The target is the bacterial PTS sugar transporter subunit IIB.

Target sequence: MKILLICAVGMSTSLIVKKMQEIAPEGIQIKADASSNLNEIIDGYDVVLIGPQIRFRETQIREIAKDKNIAVGLIEPIWYGRLMVKEILEYALDLGKERG

Starting binder: SEKEVKKKIKKAIKLAKKAVKKILGKDYNLKYKAERYGDDINISITLEKPEGEEIPEEDLIELIKEFHDIFTNYGLIQEFYLN

Every structure and outcome here is computed rather than measured, so real binding may differ.

## Round 1: positions 77 and 79

We begin in the binder's third strand, with Ile77 to Met and Glu79 to Gly. It seems from the prediction that this variant binds less strongly than the parent sequence.

Position 77 shifts from the target's Gln53 to Pro52. The bigger change is at 79, where the glutamate hydrogen-bonds to the target's Gln53, Tyr80 and the backbone of Met11 and Ser12. Glycine has no side chain to do any of that. The lost network is the likely cause, although we have changed two things at once.

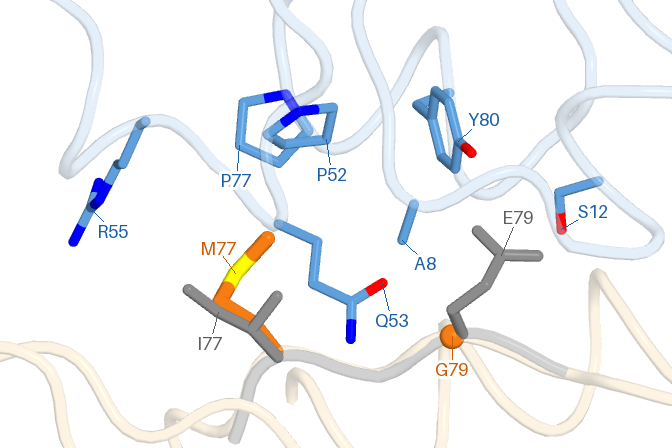
Glu79 to Gly and Ile77 to Met near the target's Ser12, Pro52, Gln53 and Tyr80, with old side chains gray, new ones orange and target residues blue. Dashes in these pictures mark polar contacts in a single prediction; the description keeps to bonds found in a majority of the models.

## Round 2: position 77

Now take Ile77 to Leu alone. Predicted affinity turns out higher, and this becomes the parent sequence.

Leucine also trades the target's Gln53 for Pro52, whose nonpolar ring is a natural partner. The binder's Glu79 gives up its contacts with Gln53 but settles against the target's Tyr80. Since methionine reached the proline too, that shift probably wasn't the trouble in round 1.

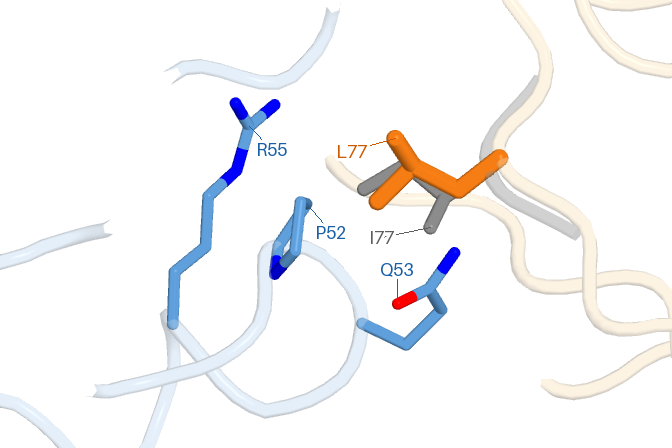
Ile77 to Leu beside the target's Pro52, Gln53 and Arg55.

## Round 3: positions 42 and 78

Next come Asn42 to Ser, in the binder's second strand, and Gln78 to Tyr, in its third. This form is expected to grip the target far less tightly.

Asn42 hydrogen-bonds to the backbone of the target's Gln53, and the shorter serine hardly reaches that residue. Tyr78 keeps the bond that Gln78 makes to Gln53 through its own backbone. The visible loss is at 42, but we can't clear the bulky tyrosine.

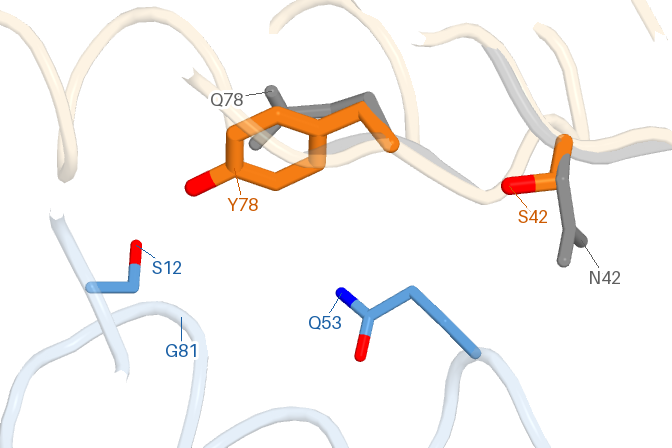
Gln78 to Tyr and Asn42 to Ser, with the target's Ser12, Gln53 and Gly81.

## Round 4: position 60

We move to the binder's second helix for Leu60 to Gln. The variant appears, in the model, to bind less strongly than the parent sequence.

Leucine only grazes the target's Met11, while glutamine rests against it. Yet a polar amide is a poor partner for methionine, and the binder's Glu79 loses its packing on the target's Tyr80. Perhaps this spot needs to stay nonpolar.

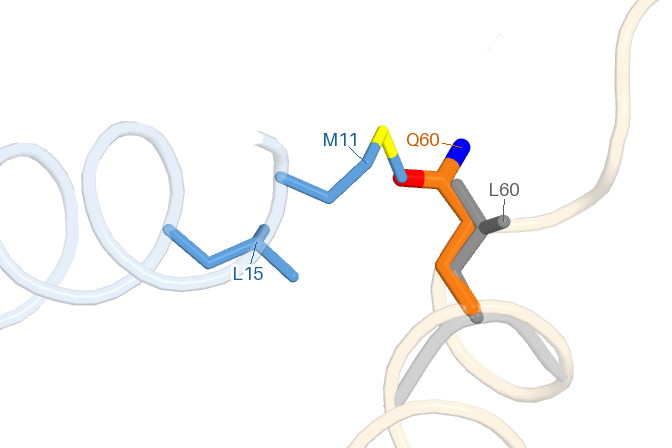
Leu60 to Gln near the target's Met11 and Leu15.

## Round 5: positions 37 and 64

Here we pair Tyr37 to His, in the binder's first strand, with Ile64 to Val, in its second helix. Computed affinity comes out higher, and we carry both forward.

Neither changes partners. The ring at 37 still lies against the target's Phe56, and valine still meets Met11, Ser12 and Leu83. But along the binder's helix, Leu60, Ile61 and Lys65 gain packing on the target's Met11, Leu15 and Leu83, respectively. The smaller valine may let the helix sit closer, though we can't assign the gain to either mutation.

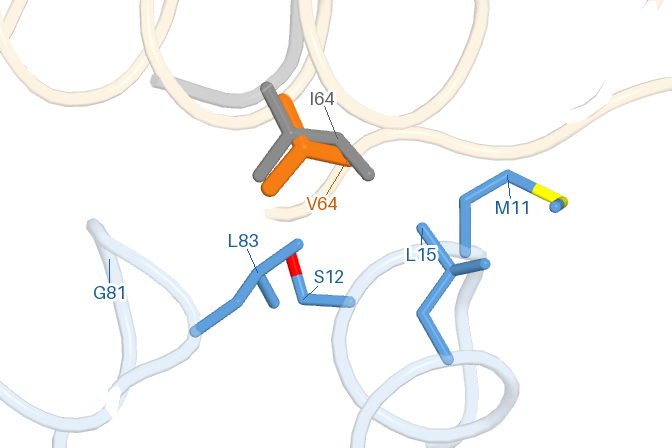
Ile64 to Val among the target's Met11, Ser12, Leu15 and Leu83.

## Round 6: position 80

Back in the third strand, we try Phe80 to Leu. The leucine form is predicted to hold the target more tightly, and it becomes the parent sequence.

Both residues pack on the target's Met11 and share a backbone-to-backbone hydrogen bond with it. Next door, the binder's Glu79 gains a bond to the target's Gly10 backbone and swaps a bond to Ser12 for packing. The binder's Glu57 loses its salt bridge to the target's Lys19. Plausibly, a smaller hydrophobic side chain seats the strand better.

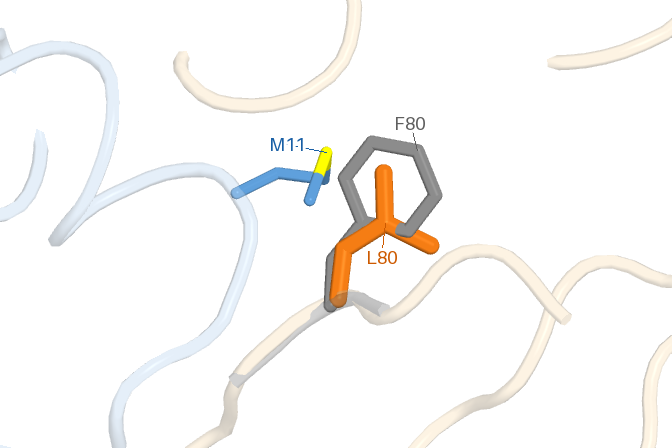
Phe80 to Leu against the target's Met11.

## Round 7: position 78

Now we change only Gln78 to Lys. It seems this variant binds far less strongly, going by the prediction.

Gln78 bonds to the target's Gln53 through its backbone, so you might think its side chain is free to vary. With lysine, however, the model finds no reliable placement for the binder, leaving no contacts to explain the drop. The result does add suspicion to the tyrosine in round 3.

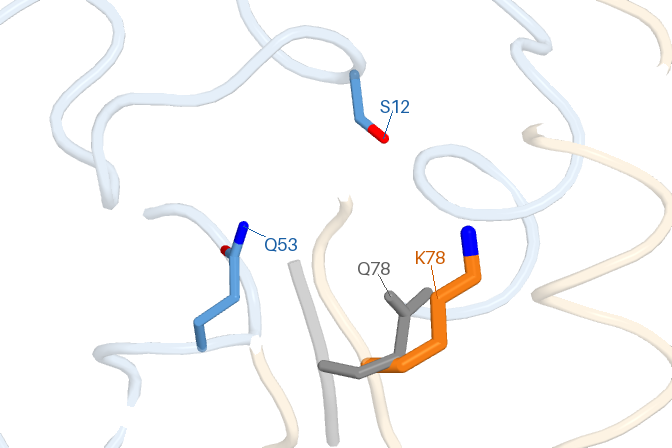
Gln78 to Lys, with the target's Ser12 and Gln53.

## Round 8: positions 40 and 79

This round combines Asp40 to Tyr, in the second strand, with Glu79 to Leu. Modelled affinity turns out much lower.

Tyr40 replaces a salt bridge to the target's Arg55 with hydrogen bonds to the backbone of Arg55 and Phe56, while the binder's Asp39 takes over the bridge. Nothing comparable rescues position 79. In the parent sequence, glutamate bonds to the target's backbone from Gly10 through Thr13, where a loop enters a helix. Such exposed backbone NH groups suit a carboxylate, and leucine can only pack nearby, making it our main suspect.

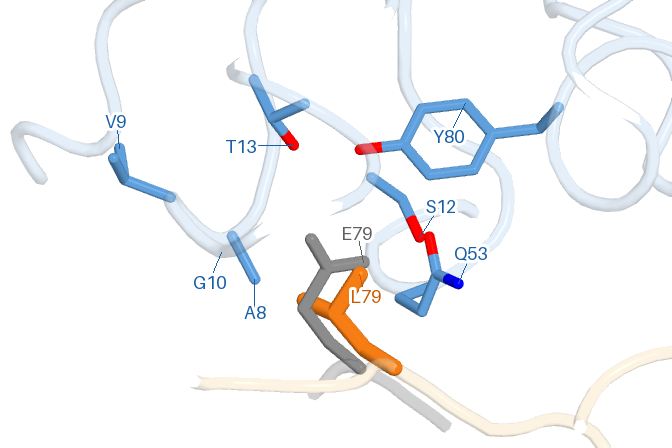
Glu79 to Leu, with the target's Ala8, Gly10, Ser12, Thr13, Gln53 and Tyr80.

## Round 9: positions 69 and 79

Next we have Asp69 to Glu, in the second helix, and Glu79 to Ile. We get a much looser predicted grip on the target.

Glu69 preserves the salt bridge to the target's Arg82. Ile79 touches the target's Ala8 and Gln53 but makes none of the glutamate's hydrogen bonds. Again the mutations are paired, but glycine, leucine and isoleucine all point toward the same need for a carboxylate at 79.

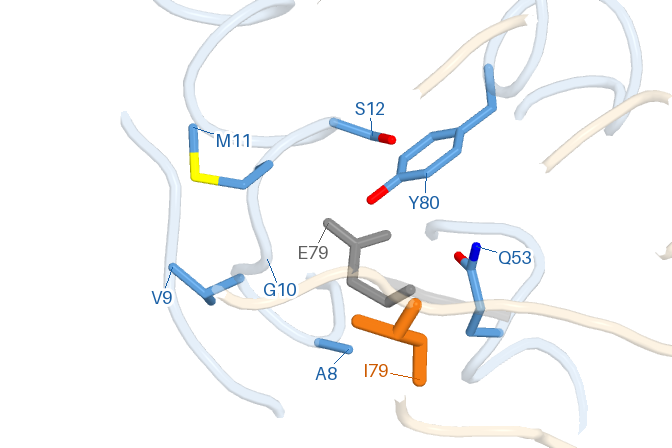
Glu79 to Ile, with the target's Ala8, Gly10, Met11, Ser12, Gln53 and Tyr80.

## Round 10: position 80

The mutation here is Leu80 to Ser. The model suggests that this variant binds less strongly than the parent sequence.

The backbone bond to the target's Met11 survives, but the packing disappears, and the binder's Glu79 loses its bonds to the target's Gly10 and Thr13. Taken with phenylalanine, this suggests that position 80 needs a medium-sized hydrophobic side chain.

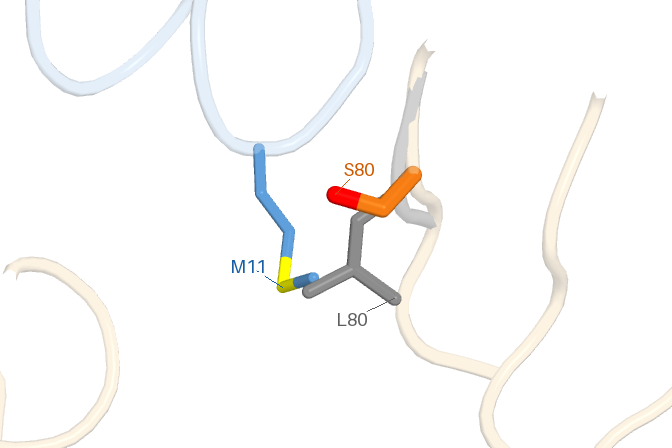
Leu80 to Ser beside the target's Met11.

## Round 11: position 37

We return to the first strand for His37 to Asn. Predicted affinity is essentially unchanged, and we keep histidine.

Asparagine lies against the target's Phe56 just as histidine does. Apparently this contact doesn't require an aromatic ring.

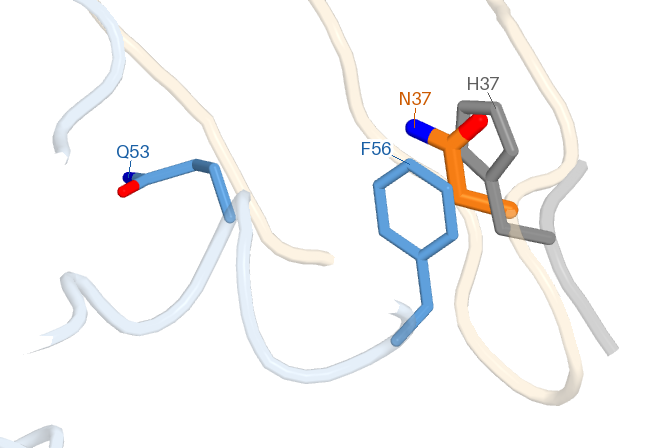
His37 to Asn near the target's Gln53 and Phe56.

## Round 12: positions 57 and 82

Now consider Glu57 to Trp, in the second helix, with Leu82 to Val, in the third strand. This form is computed to grip the target less tightly.

Tryptophan packs on the target's Leu15 and Lys18 but cannot replace the glutamate's salt bridge to Lys18. Valine still touches the target's Met11, with a shorter side chain. Either the lost charge or the reduced bulk could be responsible.

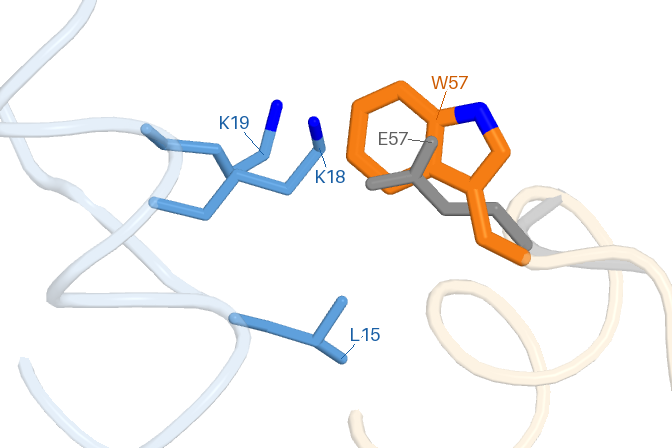
Glu57 to Trp beside the target's Leu15, Lys18 and Lys19.

## Round 13: position 65

Further along that helix, we try Lys65 to Tyr. The variant seems to bind less strongly in the prediction.

Lysine lies along the target's Arg82 and Leu83, whereas tyrosine leaves Arg82 for Leu15. The binder's His68 gains hydrogen bonds, but its Glu57 loses packing on the target's Leu15, and its Ile61 on Lys19 and Leu83. The rigid ring may be displacing the helix.

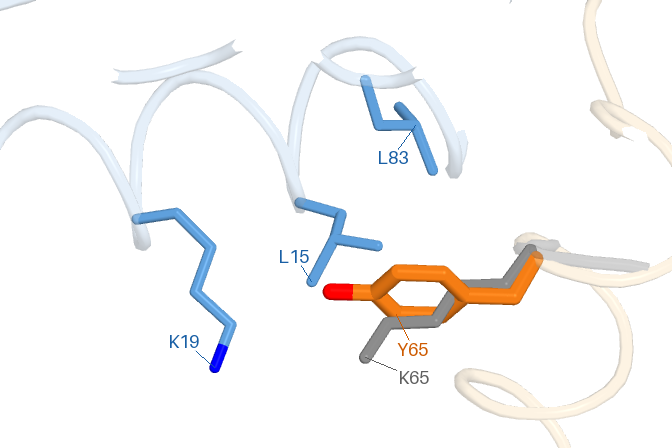
Lys65 to Tyr near the target's Leu15, Lys19 and Leu83, with the old binder laid onto the new pose.

## Round 14: positions 40 and 65

Here Asp40 to Tyr comes with Lys65 to Arg. Expected affinity stays about level, and the parent sequence stands.

Arginine, long and flexible like lysine, stays against the target's Arg82 and bonds to its backbone, though it leaves Leu83. Tyr40 bonds to the target's backbone at Gln53, Arg55 and Phe56, while the binder's Asn42 loses its bond to Gln53. These look like even trades.

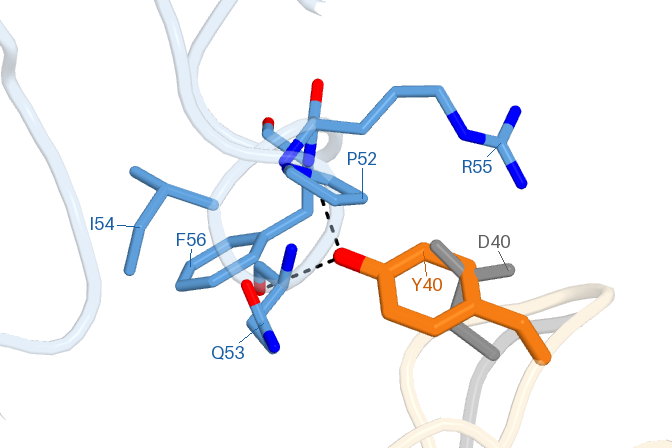
Asp40 to Tyr beside the target's Gln53, Arg55 and Phe56.

## Round 15: positions 68 and 80

We next combine His68 to Phe, in the second helix, with Leu80 to Phe. The modelled grip on the target is looser.

Histidine touches just the target's Gly81, while Phe68 also reaches Pro77, Ile78 and Arg82. Phe80 keeps its contacts with the target's Met11, but the binder's Glu79 loses its bond to the target's Thr13. Because this reverses round 6, position 80 could explain the decline, leaving the worth of Phe68 uncertain.

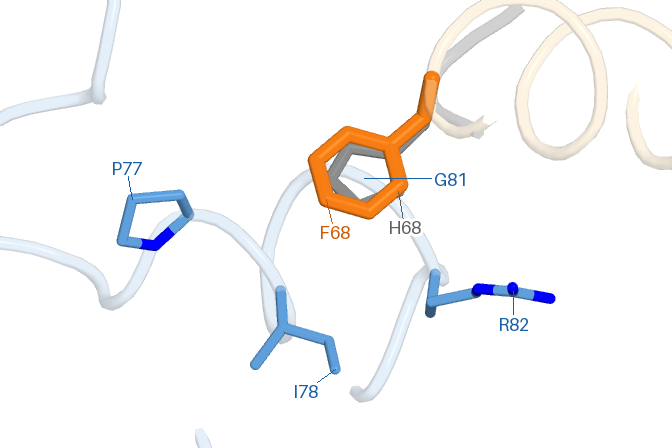
His68 to Phe, with the target's Pro77, Ile78, Gly81 and Arg82.

## Round 16: position 40

Now we take Asp40 to Tyr by itself. This variant is predicted to bind about as strongly as the parent sequence, and we keep aspartate.

Tyrosine again bonds to the target's backbone, the binder's Asn42 loses its bond, and its Asp39 takes up the salt bridge to the target's Arg55. With this mutation neutral alone, Leu79 probably caused the drop in round 8, and Arg65 looks tolerated. The Asn42 bond also appears replaceable.

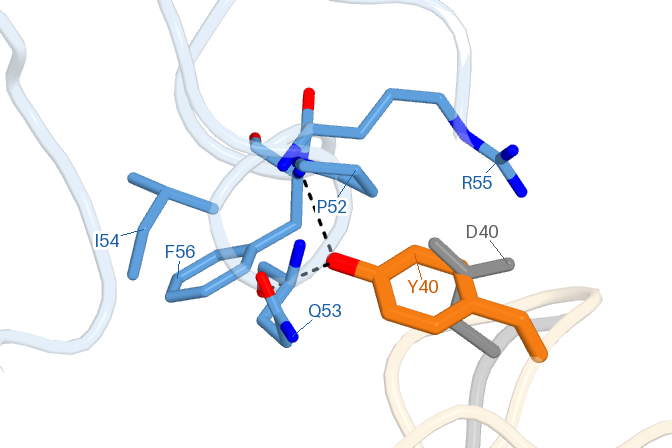
Asp40 to Tyr, with the target's Pro52, Gln53, Arg55 and Phe56.

## What the predictions favor

The best design comes from round 6 and carries Tyr37 to His, Ile64 to Val, Ile77 to Leu and Phe80 to Leu. Its interface is modelled confidently, and its predicted binding is far stronger than the starting binder's.

Final binder: SEKEVKKKIKKAIKLAKKAVKKILGKDYNLKYKAERHGDDINISITLEKPEGEEIPEEDLIELVKEFHDIFTNYGLLQELYLN

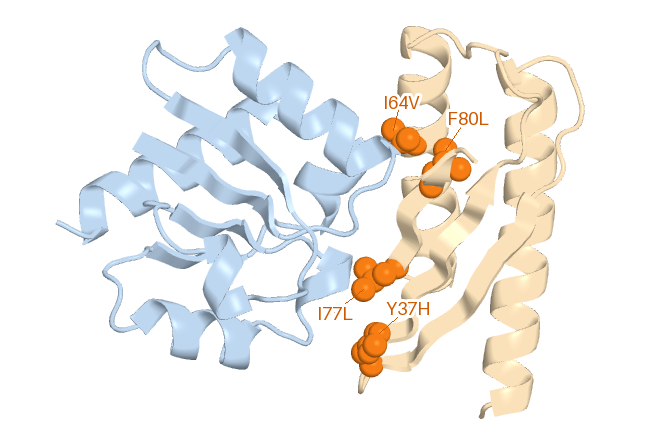
The whole final complex, with the target pale blue, the binder pale orange and side chains that differ from the start as orange spheres.

So what does this target want? The predictions favor a binder strand with glutamate at 79, bonding to the target's backbone from Gly10 to Thr13. Around it, they favor leucine at 77 against the target's Pro52, glutamine at 78, and leucine at 80 against Met11.

On the binder's helix, the favored design presents nonpolar Leu60, Ile61 and Val64 to the target's Met11, Leu15 and Leu83, with flexible lysine or arginine at 65. Its acidic residues at 57 and 69 meet the target's Lys18 and Arg82, though neither is tested alone. Positions 37 and 40 allow some variety.

The predictions argue against removing the carboxylate at 79, putting lysine at 78 or tyrosine at 65, making 60 or 80 polar, and enlarging 80 to phenylalanine.